User: The target is 7,8-dihydroneopterin aldolase from Bacteroidales: MKSFIHIDDIRLHACHGVLPQEQLTGNDYIINVRVGYDISRAMYTDDVADTLNYAEVYNIIKEEMNVPSKLIEHVAGRITDHLMASYADITSITLRITKLNPPMGADCNGAGVEITVTRGDA

The starting binder is a nanobody, numbered sequentially: QLQLVESGGGLVQAGGSMRLSCAASGFSNYLWMGWHRQAPGKQRELVAKIGLVTIEYDDSVKGRFTISRDNTKNTVYLQMNSLKVEDTAVYYCAADIYRGTKSYVYWGQGTQVTVSS

Modelled complex:
Amino acid sequence: MKSFIHIDDIRLHACHGVLPQEQLTGNDYIINVRVGYDISRAMYTDDVADTLNYAEVYNIIKEEMNVPSKLIEHVAGRITDHLMASYADITSITLRITKLNPPMGADCNGAGVEITVTRGDA
Amino acid sequence: QLQLVESGGGLVQAGGSMRLSCAASGFSNYLWMGWHRQAPGKQRELVAKIGLVTIEYDDSVKGRFTISRDNTKNTVYLQMNSLKVEDTAVYYCAADIYRGTKSYVYWGQGTQVTVSS
């Protein structure tokens, strides 16, 4: 069985980017994360100790988003590194970070990155 | 027993190259491994670090230094090119490792790098 734990449409404000306005006043971001994790034991036991706590996953994402980077690609890497190091039983991470209303002169709702990392790719 | 062992330091002329190695034992999952350096009379500062998917360099070494790893040997390398006198320092291997819910930074003994003009 393959199973995943996910958090949808995390809304955070952060100061990533290379432009002065991005660094000083920031942008709004939408983050989506999908974490490969075997939940079969928790399905049977109904015990919180047998699953991955998505509140802790959220706190890691929030923590890393609060540290500015020039590129959101780098932020995505930091979040992935942090989650993979914290939970040895994570099998994969799909992470999408979207900067809303990006300062790029385009009429779009957002621009961002999406990565998928499987344990063992490093 | 968690251990980090540096090798490869020494004396080199400005403009030259040197490769540092850090062999790790007692762990295989880490937030990052890398190097910090401490010049005489200065505080220890980050040089480079490598995570599962991230690499970071201090601005003073970008384009000159390259961090890499060999997972089969559990070893991290620092290739230092175009060395300058201001790169002279003790270089410490470090790793940030989760034990339970907290992470801890472990340090090697350090290796001297001396760049002569």

All structures and effects on binding are computed estimates, untested by experiment.

How would binding shift if the binder took on Thr54 to Arg?

Expert: It is predicted to weaken. Thr54, in CDR2, rests against the target's helical Gly77 and Asp81 and hydrogen-bonds to Asp81 through both backbone and side chain. Arginine gives no reliable binding pose, suggesting that a short hydroxyl side chain suits this spot better.

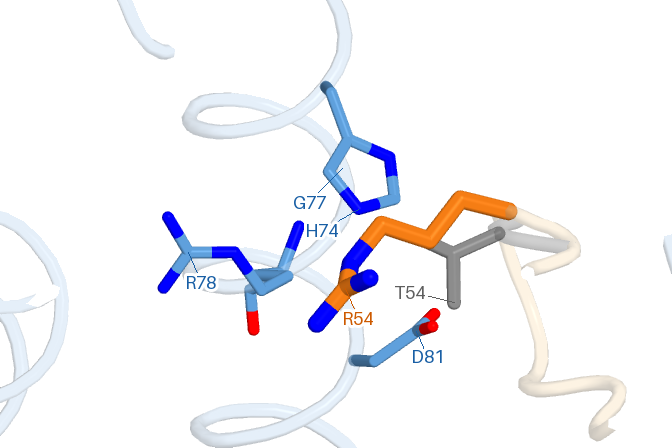
Thr54 to Arg, overlaid on the parent's pose, with the old side chain gray, the new one orange and target His74, Gly77, Arg78 and Asp81 blue. The close-ups each come from a single predicted structure, whose polar contacts are dashed; the text follows the consensus of the predictions, so the two can differ.

User: Is complex formation favoured or disfavoured by Leu52 to Lys?

Expert: Disfavoured, by prediction. Leu52 of CDR2 lies against target Met84 while its backbone bonds to Asp81. With lysine the placement becomes uncertain, perhaps because a charged group is a poor partner for methionine.

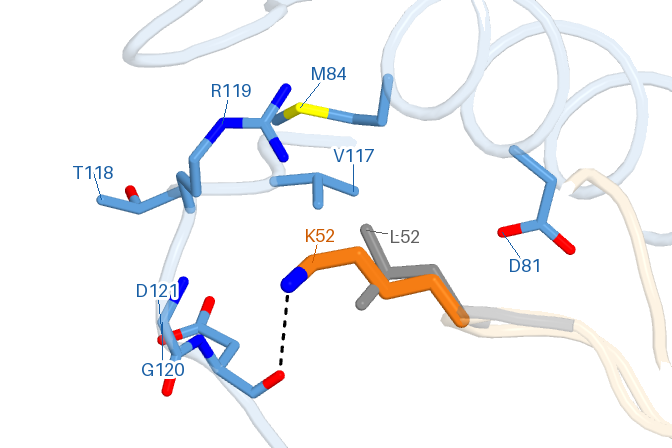
Leu52 to Lys, with target Asp81, Met84 and Val117.

User: Does Gly51 to Arg make this a better binder?

Expert: No, a worse one in the model. Gly51, also in CDR2, only grazes target Asp81. Despite its complementary charge, arginine yields no convincing complex, so room may be limited.

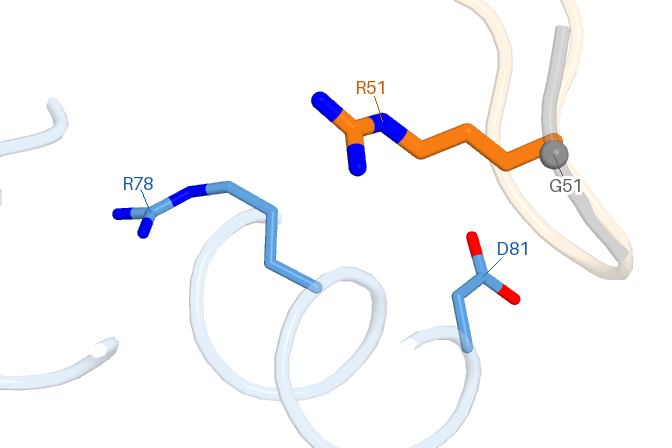
Gly51 to Arg, with target Arg78 and Asp81.

User: Would Gly51 to Glu with Glu56 to Asp strengthen the grip?

Expert: No, the predicted grip weakens, and no dependable pose emerges. Binder Glu56, in CDR2, has no lasting target contact to lose. An acid at 51 could repel target Asp81, but the two effects cannot be separated.

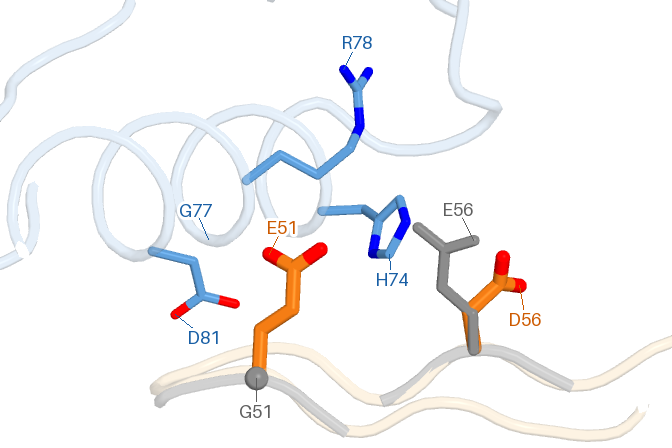
Gly51 to Glu and Glu56 to Asp, overlaid on the parent's pose, with target His74, Arg78 and Asp81.

User: How would binding shift with Thr54 to His?

Expert: It is expected to weaken. The model cannot settle on an arrangement, possibly because the ring is too bulky to reproduce threonine's close hydrogen bonding with target Asp81.

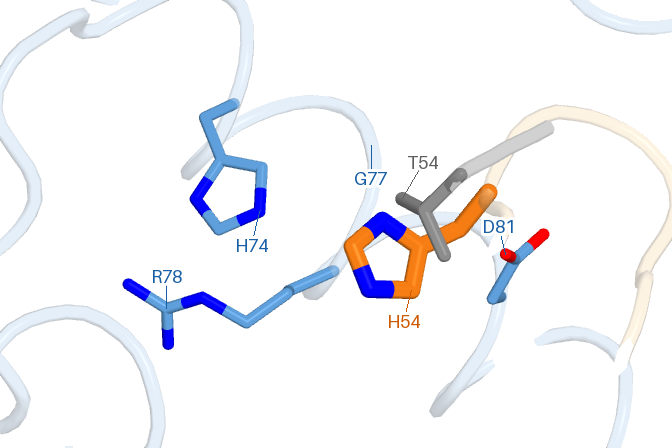
Thr54 to His, with target His74, Gly77, Arg78 and Asp81.

User: Is the complex favoured by Asn29 to Met together with Tyr98 to Phe?

Expert: It is computed to be disfavoured. Asn29 in CDR1 hydrogen-bonds to target Arg119 and the Ala85 backbone. Tyr98 in CDR3 bonds to target His82 and presses against His82, Ala85 and Ser86. Both mutations remove polar groups, and either could account for the uncertain pose that results.

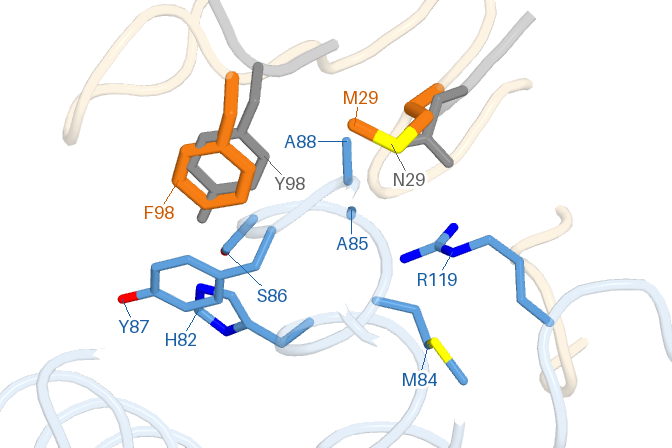
Asn29 to Met and Tyr98 to Phe, with target His82, Ala85, Ser86 and Arg119.

User: Does Thr54 to Gln improve the binder?

Expert: No, it is predicted to be worse, with no trustworthy pose. Glutamine can hydrogen-bond, but its extra length may misplace the polar group relative to target Asp81.

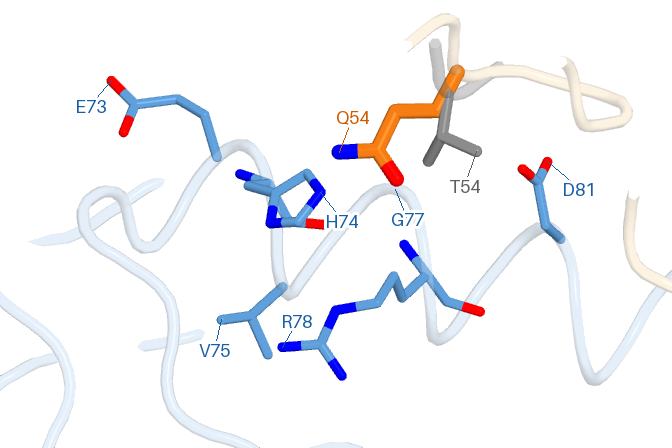
Thr54 to Gln, with target His74, Gly77, Arg78 and Asp81.

User: Would Gly51 to Asn tighten the grip?

Expert: No, the modelled grip loosens. Even this modest side chain beside target Asp81 leaves the docking unresolved. The loop may need glycine's small size or backbone freedom. The starting design remains the parent sequence.

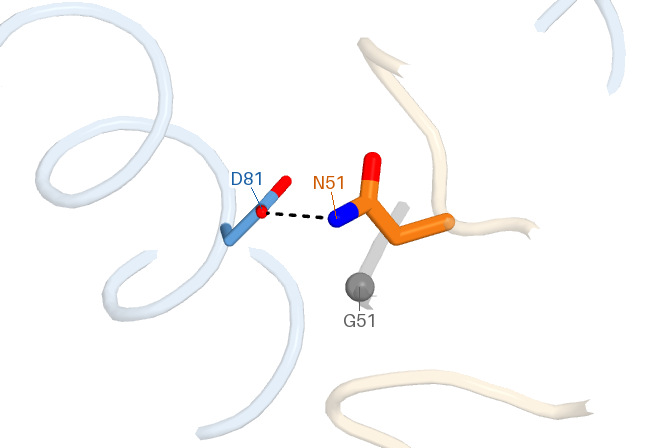
Gly51 to Asn, with target Asp81.

User: How would binding respond to Tyr98 to Ala?

Expert: It is predicted to strengthen greatly. Alanine only brushes target His82, Ala85 and Ser86, and binder Asn29 loses its bond to Arg119. However, the backbone of binder Gly100 now hydrogen-bonds to His82 and Ser86. Removing the ring apparently lets CDR3 settle against the helix, so a residue with good contacts may still obstruct a better arrangement. This variant becomes the parent sequence.

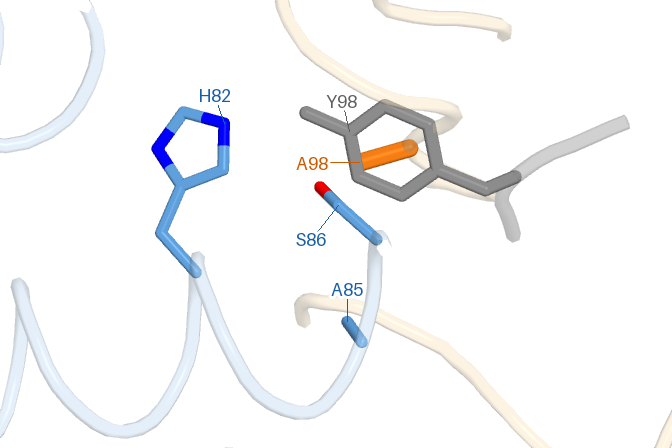
Tyr98 to Ala, with target His82, Ala85 and Ser86.

User: Is complex formation favoured or disfavoured by Gly100 to Asp?

Expert: Strongly disfavoured in the prediction. Glycine's backbone bonds to target His82 and Ser86 give way to an ill-defined pose. Such a close approach probably leaves little room for a charged side chain.

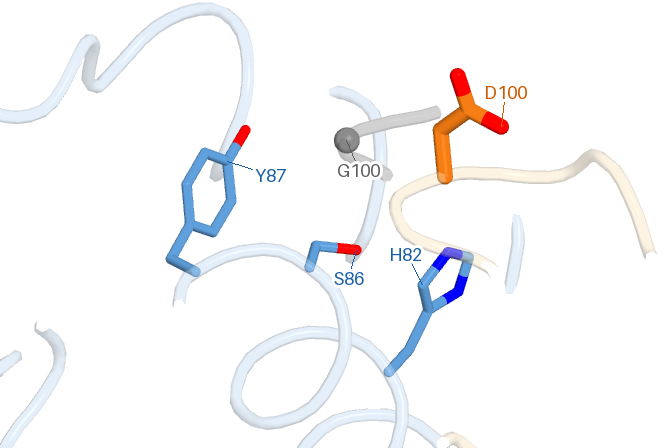
Gly100 to Asp, with target His82, Ser86 and Tyr87.

User: Do Glu56 to Thr and Arg99 to Phe make a better binder?

Expert: No, a worse one is predicted. Position 56 still skims target His74, while position 99 in CDR3 loses its faint contact with Ser86. Binder Ala98 and Thr101 gain packing against target Ala85 and the target's own Glu56, respectively. Meanwhile, binder Leu31 loses its packing with Asp81, Leu52 its packing with Ala122, and Gly100 its bond to His82. The losses may outweigh the gains, though neither mutation can be singled out.

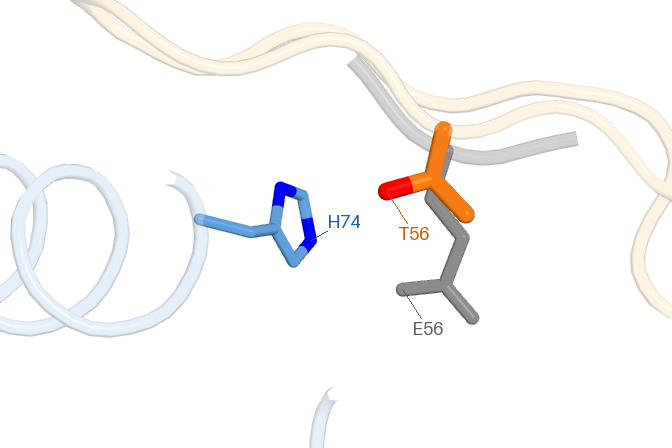
Glu56 to Thr, with target His74.

User: Would Tyr30 to Phe with Met33 to Arg strengthen the grip?

Expert: Yes, predicted binding strengthens. In CDR1, residue 30 just grazes target Ala85 before and after, and residue 33 makes no stable contact in either form. The contacts do not explain the gain or show which mutation matters. Both join the parent sequence.

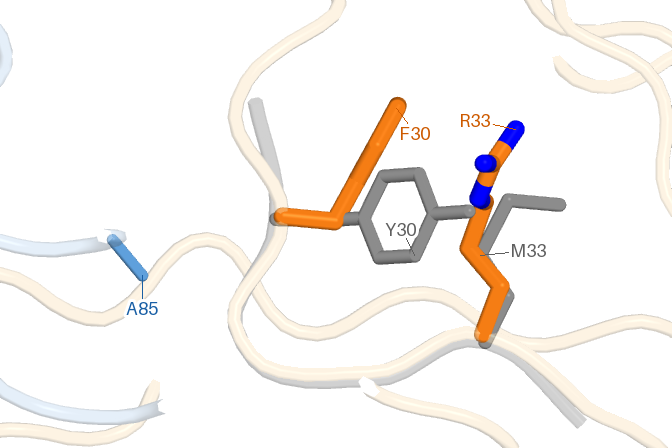
Tyr30 to Phe and Met33 to Arg, with target Ala85.

User: How would binding shift if the binder took on Ser103 to Lys?

Expert: It is expected to strengthen. This CDR3 serine has no regular partner, whereas lysine forms salt bridges with the target's helical Glu63 and Glu64. Its length and positive charge plausibly bring that acidic patch within reach. Binder Asn29 also regains its bond to target Arg119. The mutation is kept.

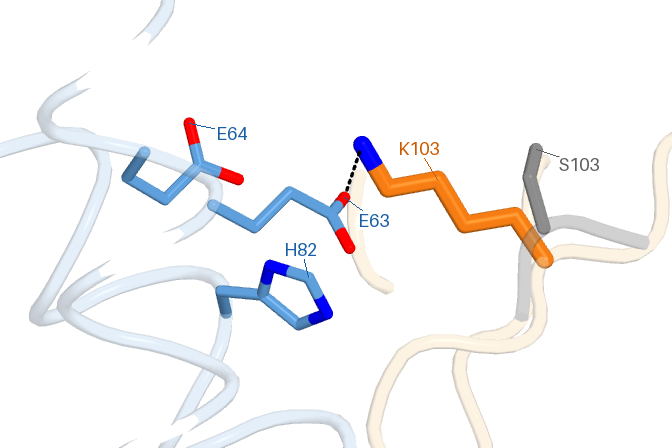
Ser103 to Lys, with target Glu63, Glu64 and His82.

User: Does Gly51 to Tyr favour or disfavour the complex?

Expert: It heavily disfavours the modelled complex. Where glycine lightly meets target Asp81, tyrosine leaves no credible pose, again consistent with a cramped position.

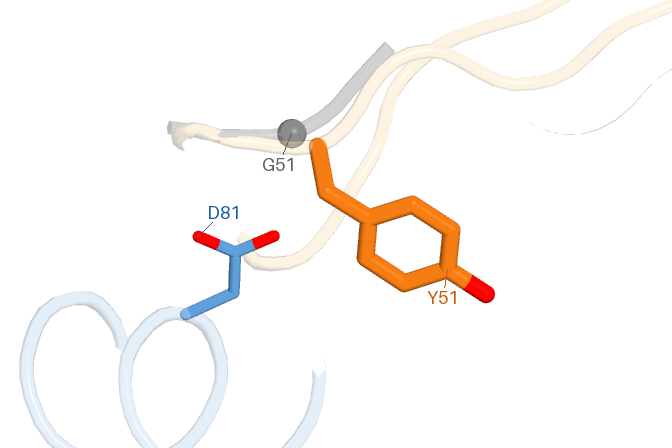
Gly51 to Tyr, with target Asp81.

User: Does Asp96 to Ala make this a better binder?

Expert: Yes, according to the prediction. Neither residue at this CDR3 position holds on to the target, so the contacts offer no explanation. A change in loop shape, or less negative charge facing an acidic surface, is conceivable. Ala96 enters the parent sequence.

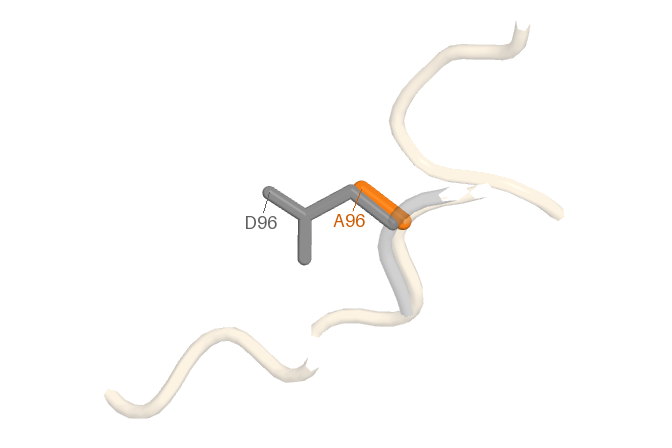
Asp96 to Ala, with no target residue close enough to draw.

User: Would Thr54 to Arg strengthen the grip of this parent sequence?

Expert: No, the predicted grip weakens sharply. Threonine here nestles against target His74, Gly77, Arg78 and Asp81. Arginine keeps the backbone bond to Asp81 and the packing with Gly77 and Arg78, adding a salt bridge to Asp81 and a hydrogen bond to His74. Binder Asn29 also picks up target Ala88. These attractive contacts apparently cannot replace threonine's compact fit and hydroxyl bond to Asp81.

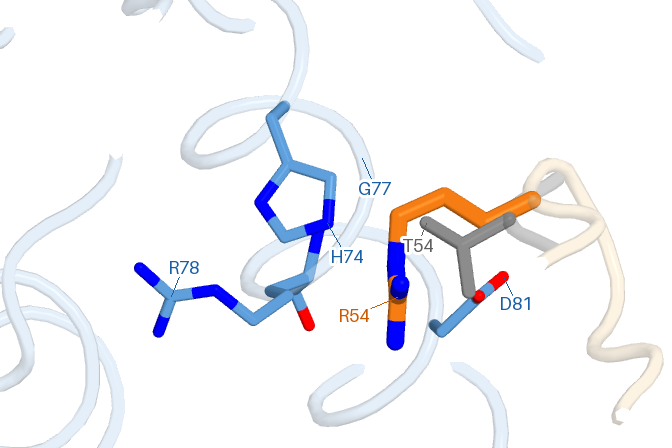
Thr54 to Arg, with target His74, Gly77, Arg78 and Asp81.

User: How would binding shift with Gly51 to Phe plus Val53 to Leu?

Expert: It is predicted to weaken greatly. In CDR2, Leu53 retains valine's contacts with target Gly77, Thr80 and Val117 and its backbone bond to Asp81. Both new side chains lean on Asp81, while binder Thr54 loses its packing there. Crowding is a plausible cause, and the other Gly51 variants cast suspicion on phenylalanine, though it is not tested alone.

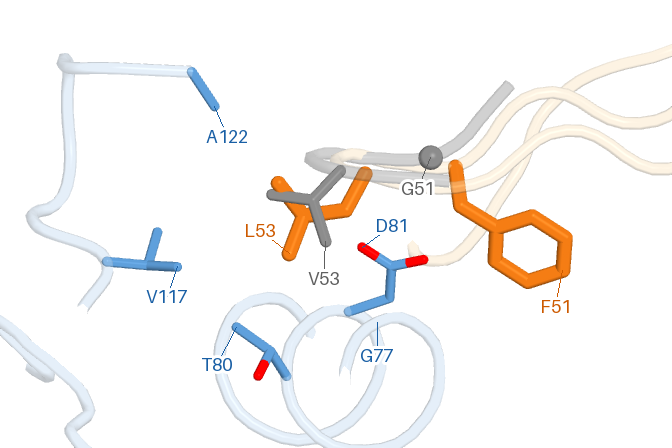
Gly51 to Phe and Val53 to Leu, with target Gly77, Thr80, Asp81 and Val117.

User: Is complex formation favoured or disfavoured by Val53 to Trp?

Expert: Neither; predicted binding stays about the same. Tryptophan keeps target Thr80, Val117 and the backbone bond to Asp81, trading Gly77 for packing against Asp81 and Met84. Binder Asn29 loses its bond to Arg119, and Thr54 its packing with Asp81. The changes may cancel out, and the parent sequence keeps valine.

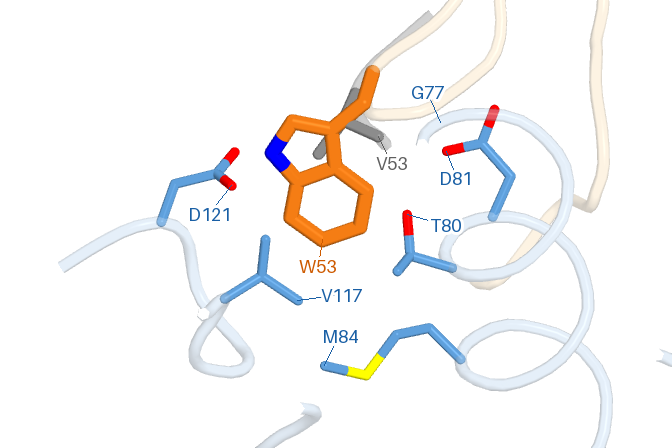
Val53 to Trp, with target Gly77, Thr80, Asp81, Met84 and Val117.

User: Which variant ranks best overall?

Expert: The one combining Tyr30 to Phe, Met33 to Arg, Asp96 to Ala, Tyr98 to Ala and Ser103 to Lys. It has a confidently modelled interface and is predicted to bind far better than the start.

Its sequence is: QLQLVESGGGLVQAGGSMRLSCAASGFSNFLWRGWHRQAPGKQRELVAKIGLVTIEYDDSVKGRFTISRDNTKNTVYLQMNSLKVEDTAVYYCAAAIARGTKKYVYWGQGTQVTVSS

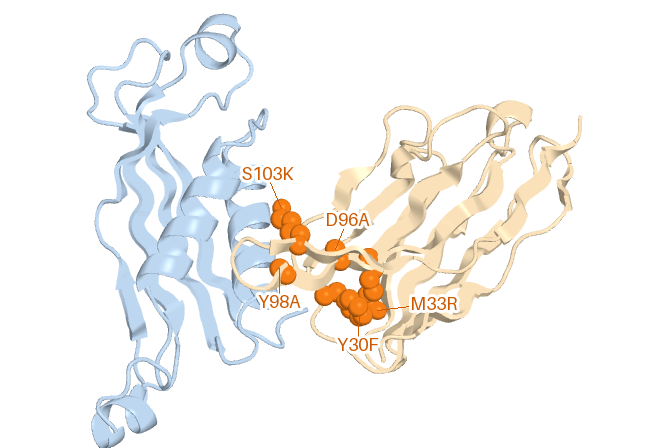
The whole final complex, with the target pale blue, the binder pale orange and side chains that differ from the start as orange spheres.

User: What does this target want from a binder?

Expert: The predictions favour a compact CDR2 around target Asp81, which takes hydrogen bonds from the backbones of binder residues 52 to 54 and the Thr54 hydroxyl. That means glycine at 51, threonine at 54 and hydrophobic residues between them: Leu52 against target Met84, and Val53 against Gly77, Thr80 and Val117, with tryptophan tolerated at 53.

In CDR1, nonpolar Leu31 covers target Asp81, His82 and Ala85, while polar Asn29 bonds to Arg119 and the backbone of Met84 and Ala85. In CDR3, the models prefer a small residue at 98 and glycine at 100, whose backbone meets target His82 and Ser86. Binder Thr101 rests on Asn59 and Ile60, and a positive Lys103 pairs with Glu63 and Glu64. Ala96 and the Phe30 and Arg33 pair are also favoured, for reasons the contacts leave open.

The predictions argue against adding a side chain at 51, a lysine at 52, a larger residue at 54, a tyrosine at 98 or an acid at 100, even where extra contacts look possible.